# Designing a minibinder for a bacterial ribonuclease P protein

The target is the ribonuclease P protein component of Xylella fastidiosa: MNSCKRFPRSARICLRSEYYVAFEQGRRYSSVLLRLHHLPTSGPVRLGLVVSRRVDIRAVNRNRIKRALREVMRQIAYKLVPGDYVVVVRQTAKDVSNAELSVALLSLLRRIGALPLAPIDNAMLPFFERNCSRK

The starting design is a 79-residue minibinder: MKYDDKEFDKDLRRLEKIAKKIKKKSDEKNAAEYRIGKRILSFYKKNNLSKPSEKFAEKHEDMIESLFIFLDIYEEEDD

A model of the two together, with the target as the first chain:
């Protein structure tokens, strides 16, 4: 039951400079709908979202997308490798459903090794964990 | 690219103004913002681009997307 695991405001990246540091120095992973920048740190998991008017000029739709992505992160943050996660929503996501957004983010987080995968024998697990988006 | 030439030139001018503001602050905590903005500006000035051709844009997709992400991050904190 993960309904009690709320995403506190302290777990949000609040400063523009912090977004830019993650953008500059973080590891980048991309999909059709989303781009993820992950800056590993010794601190807690924090989330920054970028959903601009270039995706959709309508604030209602931008806020729908933000809520869907925050909900995914809220449910799984306790499983993530520590650090700053900046999720940039691409223009292709304009009319994509909340379910598709959720699947896209989860898939991206699995590819970077931030989430446990389905059972893999011990010989493969360390190898997979070292090969983020590149292998 | 989905923008017309005027929209793209407008975004480059906005980037230049933002980079100048950051430089004037002379603030080390904004160093990443300045470095990213300057790198993007240098790329476009070096290539003499107001709006890249489709072929050039495909070749340099990451740099062009970096312009949009830079501006998007800047605008997000204004609201």
């Amino acid at each position: 039951m993960n309904s009690c695991k709320r995403f506190p405001r302290s777990a949000r990246i609040c400063l523009r400079s912090e977004y830019y540091v993650a953008f500059e120095q973080g590891r980048r992973y991309s999909s059709v709908l989303l781009r993820l920048h992950h800056l590993p740190t010794s601190g807690p998991v924090r989330l920054g979202l970028v959903v601009s008017r270039r995706v959709d000029i309508r604030a209602v739709n931008r806020n729908r997308i933000k809520r869907a992505l925050r909900e995914v992160m809220r449910q799984i943050a306790y499983k993530l490798v520590p650090g700053d996660y900046v999720v940039v929503v691409r223009q292709t996501a304009k009319d994509v459903s909340n379910a598709e957004l959720s699947v896209a983010l989860l898939s991206l987080l699995r590819r970077i090794g931030a989430l446990p995968l389905a059972p893999i024998d011990n010989a493969m697990l360390p190898f997979f964990e070292r090969n983020c988006s590149r292998k | 690219m989905k923008y017309d030439d005027k929209e793209f030139d407008k975004d480059l001018r906005r980037l230049e103004k933002i980079a100048k503001k950051i430089k004037k602050k002379s603030d080390e905590k904004n160093a990443a913002e300045y470095r990213i903005g300057k790198r993007i500006l240098s790329f476009y000035k070096k290539n003499n681009l107001s709006k890249p051709s489709e072929k050039f844009a495909e070749k340099h997709e990451d740099m062009i997307e970096s312009l949009f992400i830079f501006l998007d991050i800047y605008e997000e904190e204004d609201d």

The site combines a largely nonpolar patch (target Y19, Y20, F23, V50 and V88) with several arginines (target R16, R28, R35, R54 and R90). Binder helix 4 lays hydrophobic side chains on the patch and pairs acidic ones with the arginines, while helix 2 meets the target helix bearing Y20 and E24.

All structures and outcomes here are computed, and none has been checked by experiment. Each trial alters the parent sequence, meaning the best design so far, and is judged against it.

## 1. I73M and D78Q

Are I73M and D78Q likely to strengthen binding?

No, they probably weaken it, and both are discarded. Binder I73, on helix 4, rests against target Y19 and Y20, while loop residue D78 has no lasting partner. Methionine may fit the tyrosines less well, but the variant cannot be placed reliably, and neither substitution is tested alone.

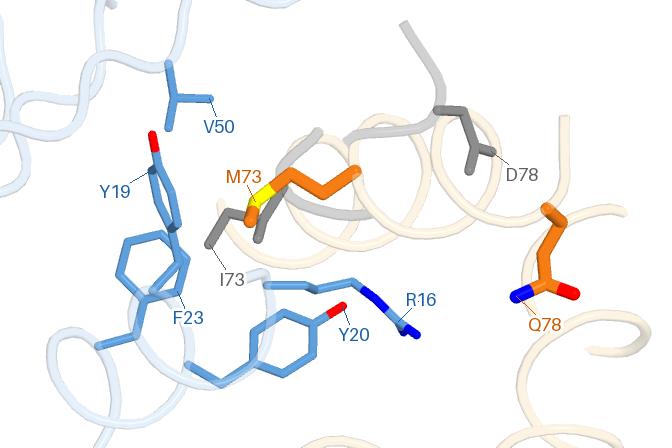
I73M and D78Q near target R16, Y19, Y20 and F23, with old side chains gray, new ones orange and target residues blue. In every panel, a dashed line is a polar contact in that particular model; the description keeps to bonds found in a majority of the models.

## 2. S66D

Does S66D help or hurt?

It is predicted to help, and joins the parent sequence. On binder helix 4, serine only grazes target F23. Aspartate settles against that ring and forms salt bridges with target R28 and R35, although binder E65 stops packing against the latter. Either the fuller contact with F23 or the complementary charge could account for the gain.

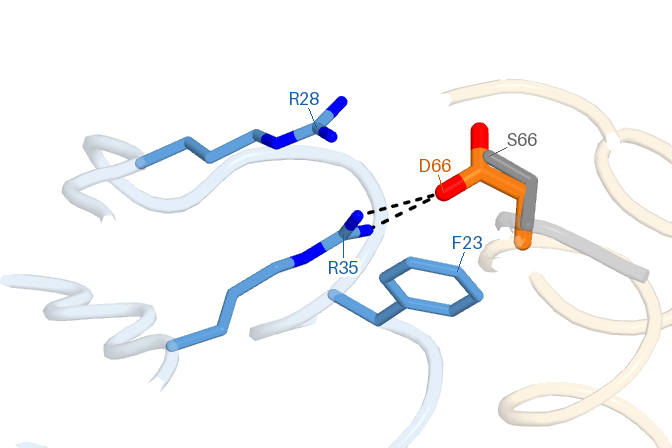
S66D with target F23, R28 and R35.

## 3. I36L and E65Q

Is the variant with I36L and E65Q an improvement over the parent sequence?

No, it is a large predicted step backward and is dropped. Binder I36, on helix 2, lies against target Y20, F23 and E24, and binder E65, on helix 4, pairs with target R35 and R90. Glutamine lacks the charge for those salt bridges, a plausible cost. With no trustworthy model of the complex, however, the cause stays open.

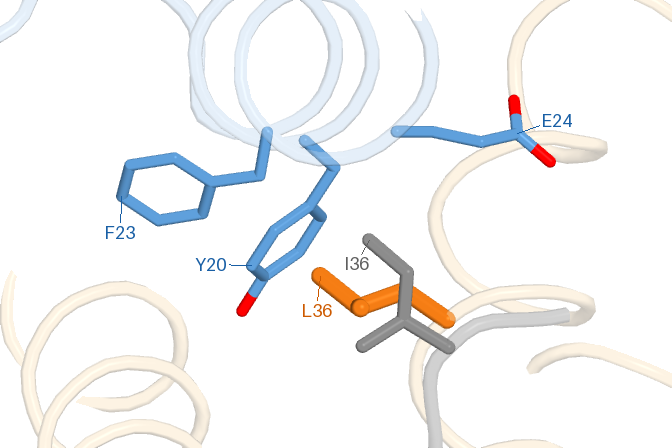
I36L with target Y20, F23 and E24.

## 4. E76K and E77F

Are E76K and E77F likely to strengthen binding?

Yes, likely, and both are carried forward. Near the end of helix 4, binder E76 pairs with target K66, while E77 has no stable contact in the parent sequence. The new lysine leans on target Y19 instead. The phenylalanine covers target C14, L15, R16 and Y19, with a backbone hydrogen bond to R16. Burying this surface may drive the gain, though the substitutions are not separated.

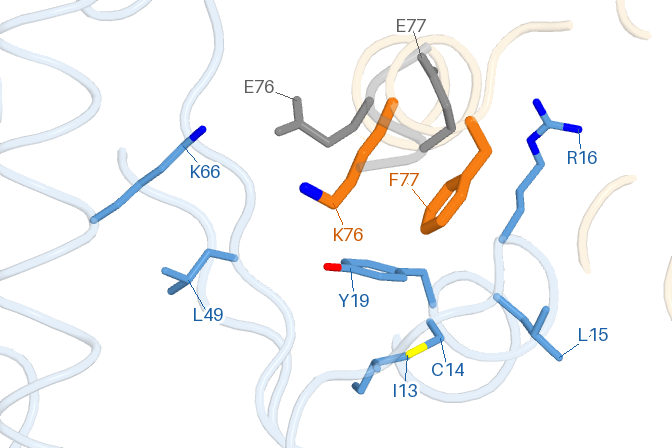
E76K and E77F with target C14, L15, R16, Y19 and K66.

## 5. F77Y

Does F77Y help or hurt?

Neither, by prediction, so F77 stays. Tyrosine keeps the contacts with target R16 and Y19 and adds a hydrogen bond to Y19, but leaves C14 and L15. Elsewhere, binder D72 loses its polar links to target S52 and R54, while binder E7 picks up R54. These and other shifts appear to cancel.

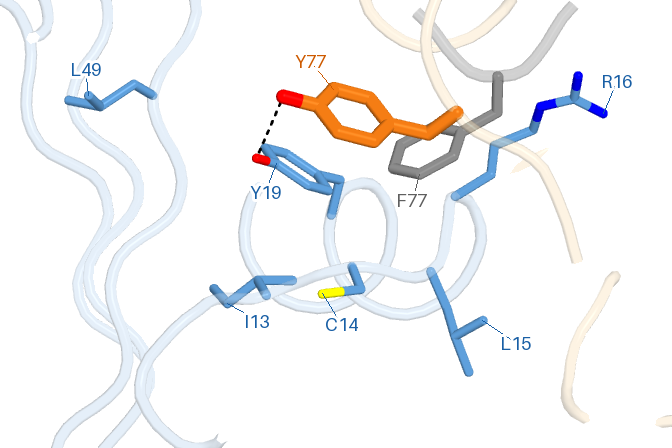
F77Y with target C14, L15, R16 and Y19.

## 6. R14K

Does the R14K variant improve on the parent sequence?

No, it is predicted to be on par and is not kept. Binder R14, on helix 1, sits near the similarly charged target R54. Lysine has no persistent contact, and binder D62 gains a salt bridge with target R28. The apparent repulsion at position 14 probably costs little.

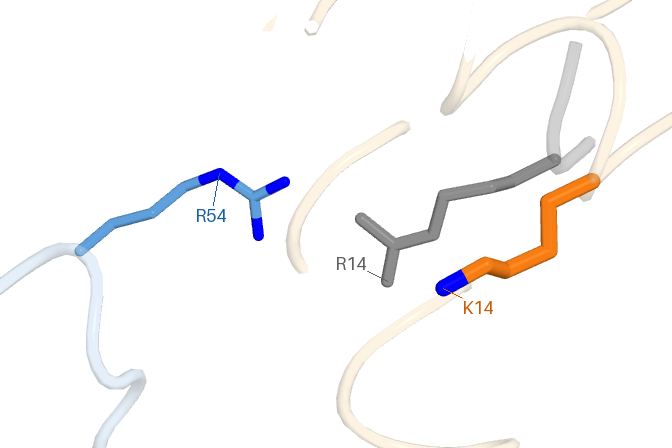
R14K with target R54.

## 7. I36G and Y74F

Are I36G and Y74F likely to strengthen binding?

No, they are probably neutral, and neither is retained. Glycine gives up the packing of binder I36 against target Y20, F23 and E24. On helix 4, F74 still touches target R16 and keeps a backbone hydrogen bond to Y20, but loses the one to R16. Binder E61 also parts from target R90. The isoleucine seems dispensable, unless Y74F offsets its loss.

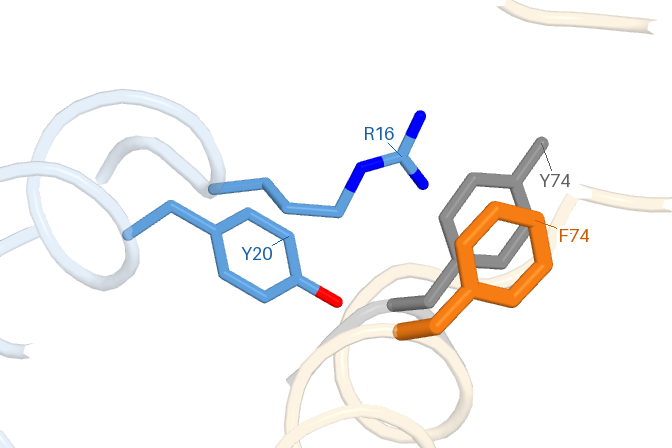
Y74F with target R16 and Y20.

## 8. I36R

Does I36R help or hurt?

It hurts predicted binding, so I36 remains. Arginine still reaches target Y20 and F23, but leaves E24 and brings a positive charge close to target R35. Binder D66 loses target F23 and R28, and binder D72 loses its salt bridge to target R54. Since glycine is tolerated in trial 7, the trouble is more likely added bulk and charge than the missing isoleucine.

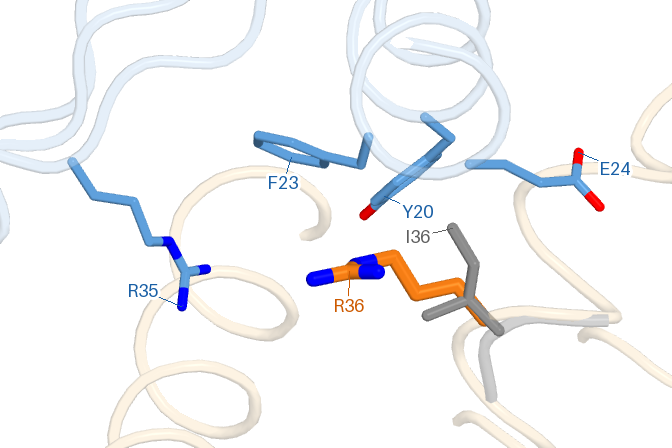
I36R with target Y20, F23, E24 and R35.

## 9. A32P and F70G

Is the variant with A32P and F70G an improvement?

No, it is predicted to be far worse and is set aside. Binder A32 nestles against target Y20, V21 and E24, and binder F70 also lies against Y20. Proline can disrupt helix 2, while glycine removes an aromatic ring and can loosen helix 4. Either could be responsible, and no dependable bound arrangement emerges to distinguish them.

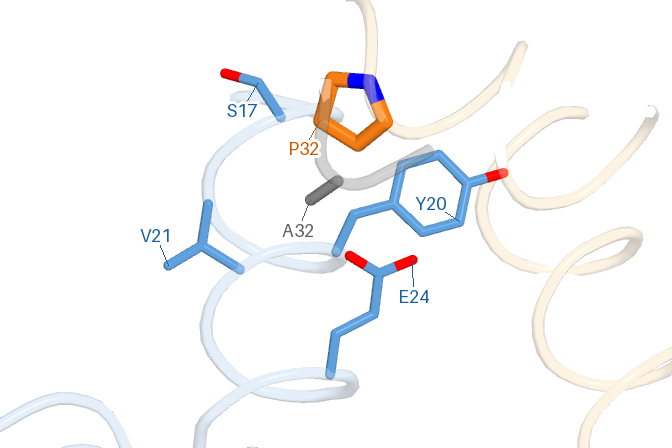
A32P with target S17, Y20, V21 and E24.

## 10. D66Q and D78Q

Are D66Q and D78Q likely to strengthen binding?

No, they are probably neutral, and the parent sequence stands. Binder Q66 stays against target F23 but forfeits the salt bridges to target R28 and R35. Position 78 loses a glancing contact with target R16, and binder Y74 and F77 lose their backbone hydrogen bonds to it. This suggests that the gain in trial 2 owes more to reaching F23 than to charge.

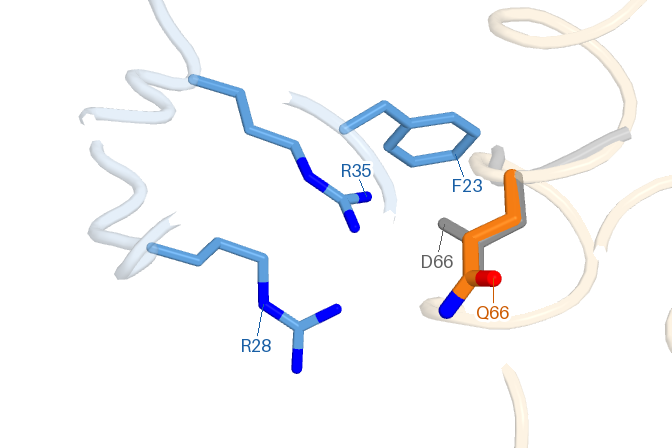
D66Q with target F23, R28 and R35.

## 11. E28K and F68Y

Do E28K and F68Y help or hurt?

They help, according to the prediction, and both enter the parent sequence. Binder position 28 lies in a loop and has no regular target partner before or after. On helix 4, Y68 rests against target R54 as phenylalanine does. That arginine loses a salt bridge with binder D11, but also its unfavorable closeness to binder R14. These contacts do not clearly explain the gain.

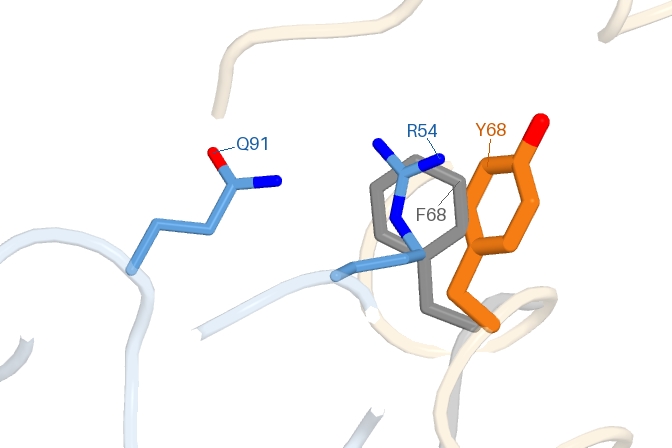
F68Y with target R54 and Q91.

## 12. E61S and D62N

Does the variant with E61S and D62N improve on the parent sequence?

No, it is computed to be on par and is not adopted. On helix 4, serine abandons the salt bridge from binder E61 to target R90. Asparagine replaces the one from binder D62 to target R28 with faint contact at target R28 and R35. These charge pairs seem to contribute little, as is common when water competes for them.

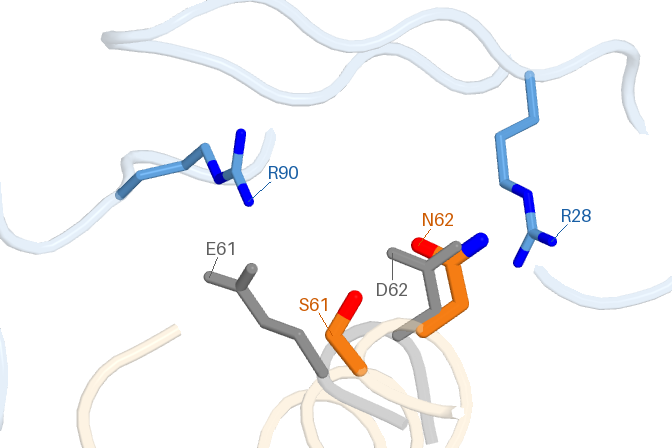
E61S and D62N with target R28 and R90.

## 13. R35E and F77R

Are the binder substitutions R35E and F77R likely to strengthen binding?

No, they probably weaken it, and both are dropped. Reversing the charge at position 35, on helix 2, breaks a salt bridge with target E24, although binder R39 takes over that pairing. R77 keeps none of the ring's hold on target C14, L15, R16 and Y19, and binder D79 separates from R16. Losing the aromatic contact is a plausible cause, but it is not isolated.

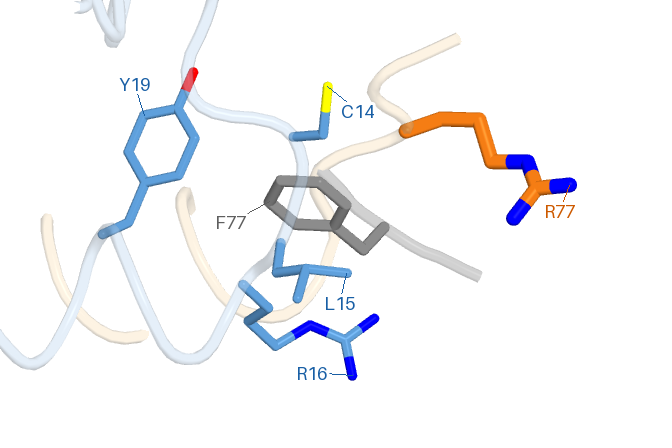
F77R with target C14, L15, R16 and Y19.

## 14. F70N and D78N

Do F70N and D78N help or hurt?

They hurt predicted binding badly and are rejected. Binder N70 still touches target Y20 and even adds a hydrogen bond, while position 78 skims target R16 as before. However, binder D66 loses target F23 and R28, and binder I36 loses target E24. A small polar group probably cannot replace the hydrophobic bulk of F70. Trial 9 agrees, though both trials include another substitution.

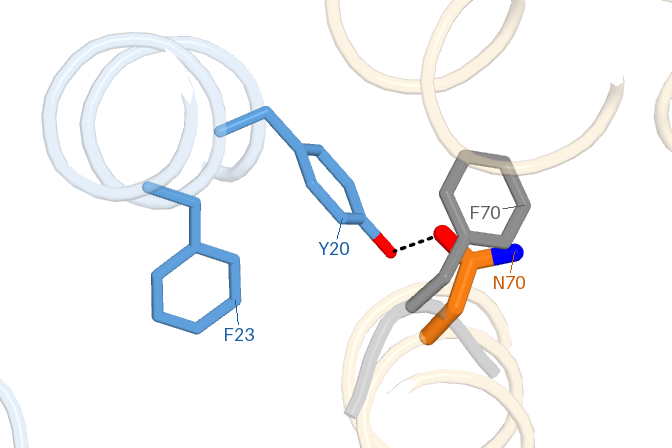
F70N with target Y20 and F23.

## 15. E33N

Is the E33N variant an improvement over the parent sequence?

No, it is a predicted step backward, so E33 stays. Both side chains reach from helix 2 to target Y20, and the contacts leave the result unexplained. A negative charge may be useful near target R16, which pairs with binder E33 in the model from trial 14.

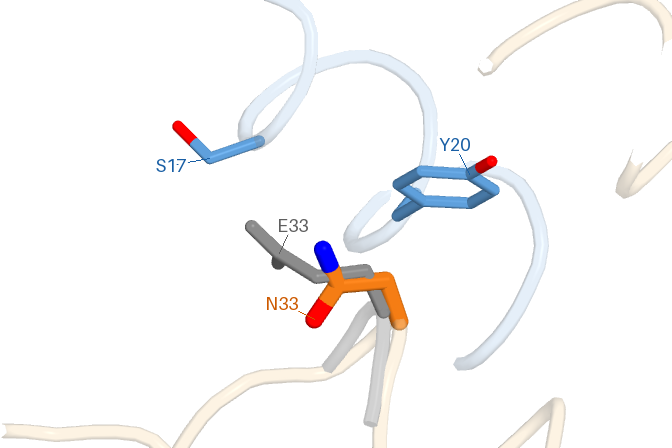
E33N with target S17 and Y20.

## 16. K2S and I36R

Are K2S and I36R likely to strengthen binding?

No, they probably weaken it, and neither is kept. In the binder's N-terminal loop, S2 lacks the backbone hydrogen bonds that K2 makes to target R54 and Q91. Binder R36 retains only target Y20, and binder D66 again loses target F23 and R28. I36R is harmful alone in trial 8, so it may suffice to explain this result.

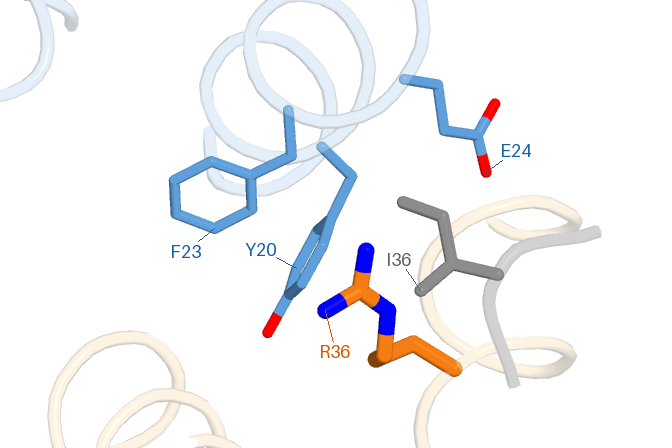
I36R with target Y20, F23 and E24.

## 17. E33W and K76V

Do E33W and K76V help or hurt?

They are predicted to hurt greatly, leaving the parent sequence unchanged. Binder W33 still meets target Y20 but has no negative charge. Binder V76 keeps target Y19 and adds V50, yet cannot make lysine's hydrogen bond to the backbone of target L49. Binder D72 and D79 also lose polar links to target S52 and R16, respectively. Added hydrophobicity apparently fails to repay these losses, with each substitution's share unknown.

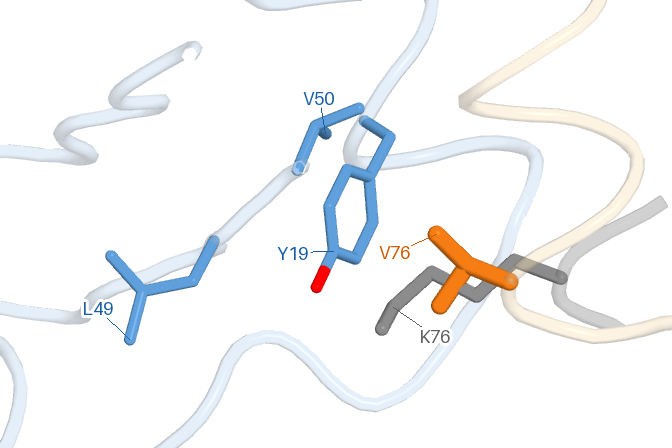
K76V with target Y19, L49 and V50.

## 18. I69M

Does the I69M variant improve on the parent sequence?

No, its predicted binding is on par, so the parent sequence stands. On helix 4, isoleucine fits against target F23, R35 and V88. The longer, more flexible methionine keeps F23 and V88 and exchanges R35 for target H37, which looks like an even trade.

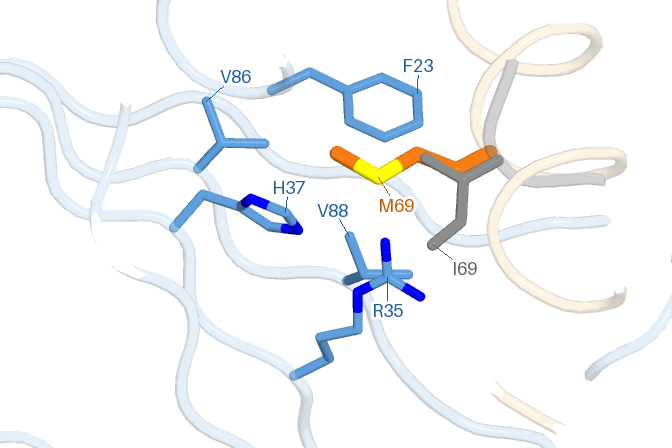
I69M with target F23, R35, H37 and V88.

## 19. I69M and Y74H

Are I69M and Y74H together likely to strengthen binding?

Yes, likely, and both are kept. Binder M69 makes the same contacts as in trial 18, which points to Y74H, alone or in concert with methionine. Histidine keeps the backbone hydrogen bond to target Y20 but releases target R16. That arginine gains a salt bridge with binder E33 and loses its backbone hydrogen bond with binder F77. The smaller ring may give R16 room to pair with the glutamate.

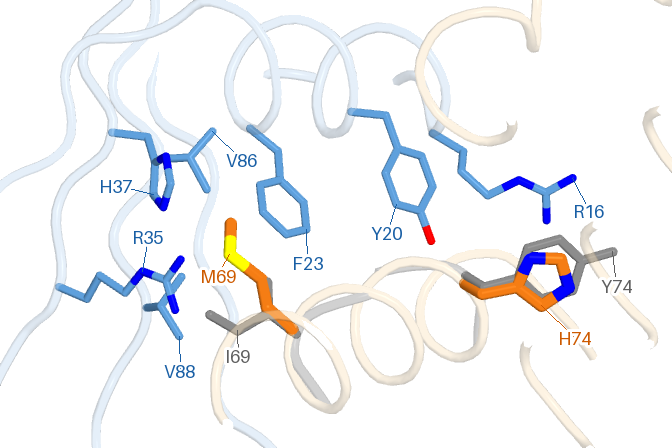
I69M and Y74H with target R16, Y20, F23, H37 and V88.

## The resulting design

The best design comes from trial 19: MKYDDKEFDKDLRRLEKIAKKIKKKSDKKNAAEYRIGKRILSFYKKNNLSKPSEKFAEKHEDMIEDLYMFLDIHEKFDD

It carries E28K, S66D, F68Y, I69M, Y74H, E76K and E77F. It is predicted to bind far better than the starting design, and its interface is modelled with confidence.

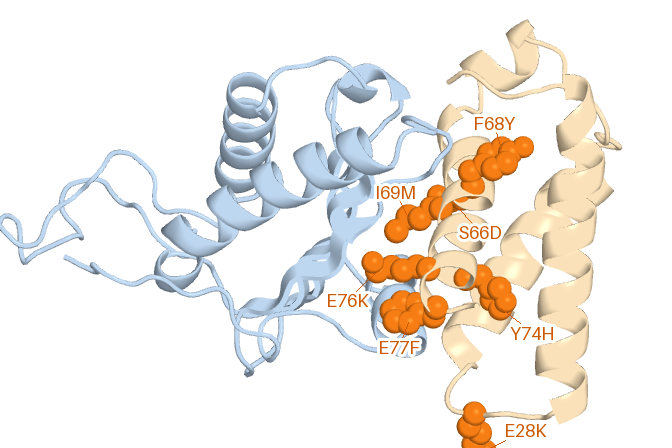
The final complex, with the target pale blue, the binder pale orange and side chains that differ from the start as orange spheres.

## What this target wants from a binder

The predictions favor a hydrophobic face on helix 4. Binder F70 and I73 meet target Y20, and isoleucine or methionine at 69 covers target F23 and V88. An aromatic ring at 77, either phenylalanine or tyrosine, extends the interface over target R16 and Y19. Position 66 does well with a side chain that reaches target F23, whether aspartate or glutamine.

Around this core, the favored binder has alanine at 32, glutamate at 33 near target R16, histidine at 74 together with M69, and lysine at 76. Binder E65 pairs with target R35 and R90, while binder Y68 and D72 meet target R54. Several of these preferences rest only on paired substitutions or modelled contacts. Charge matters unevenly, since the acids at binder positions 61 and 62 appear replaceable.

The predictions argue against arginine at 36 and against removing the acid at 33. With less certainty about individual causes, they also disfavor small or polar residues at 70, proline at 32, glutamine at 65, methionine at 73, valine at 76 and arginine at 77.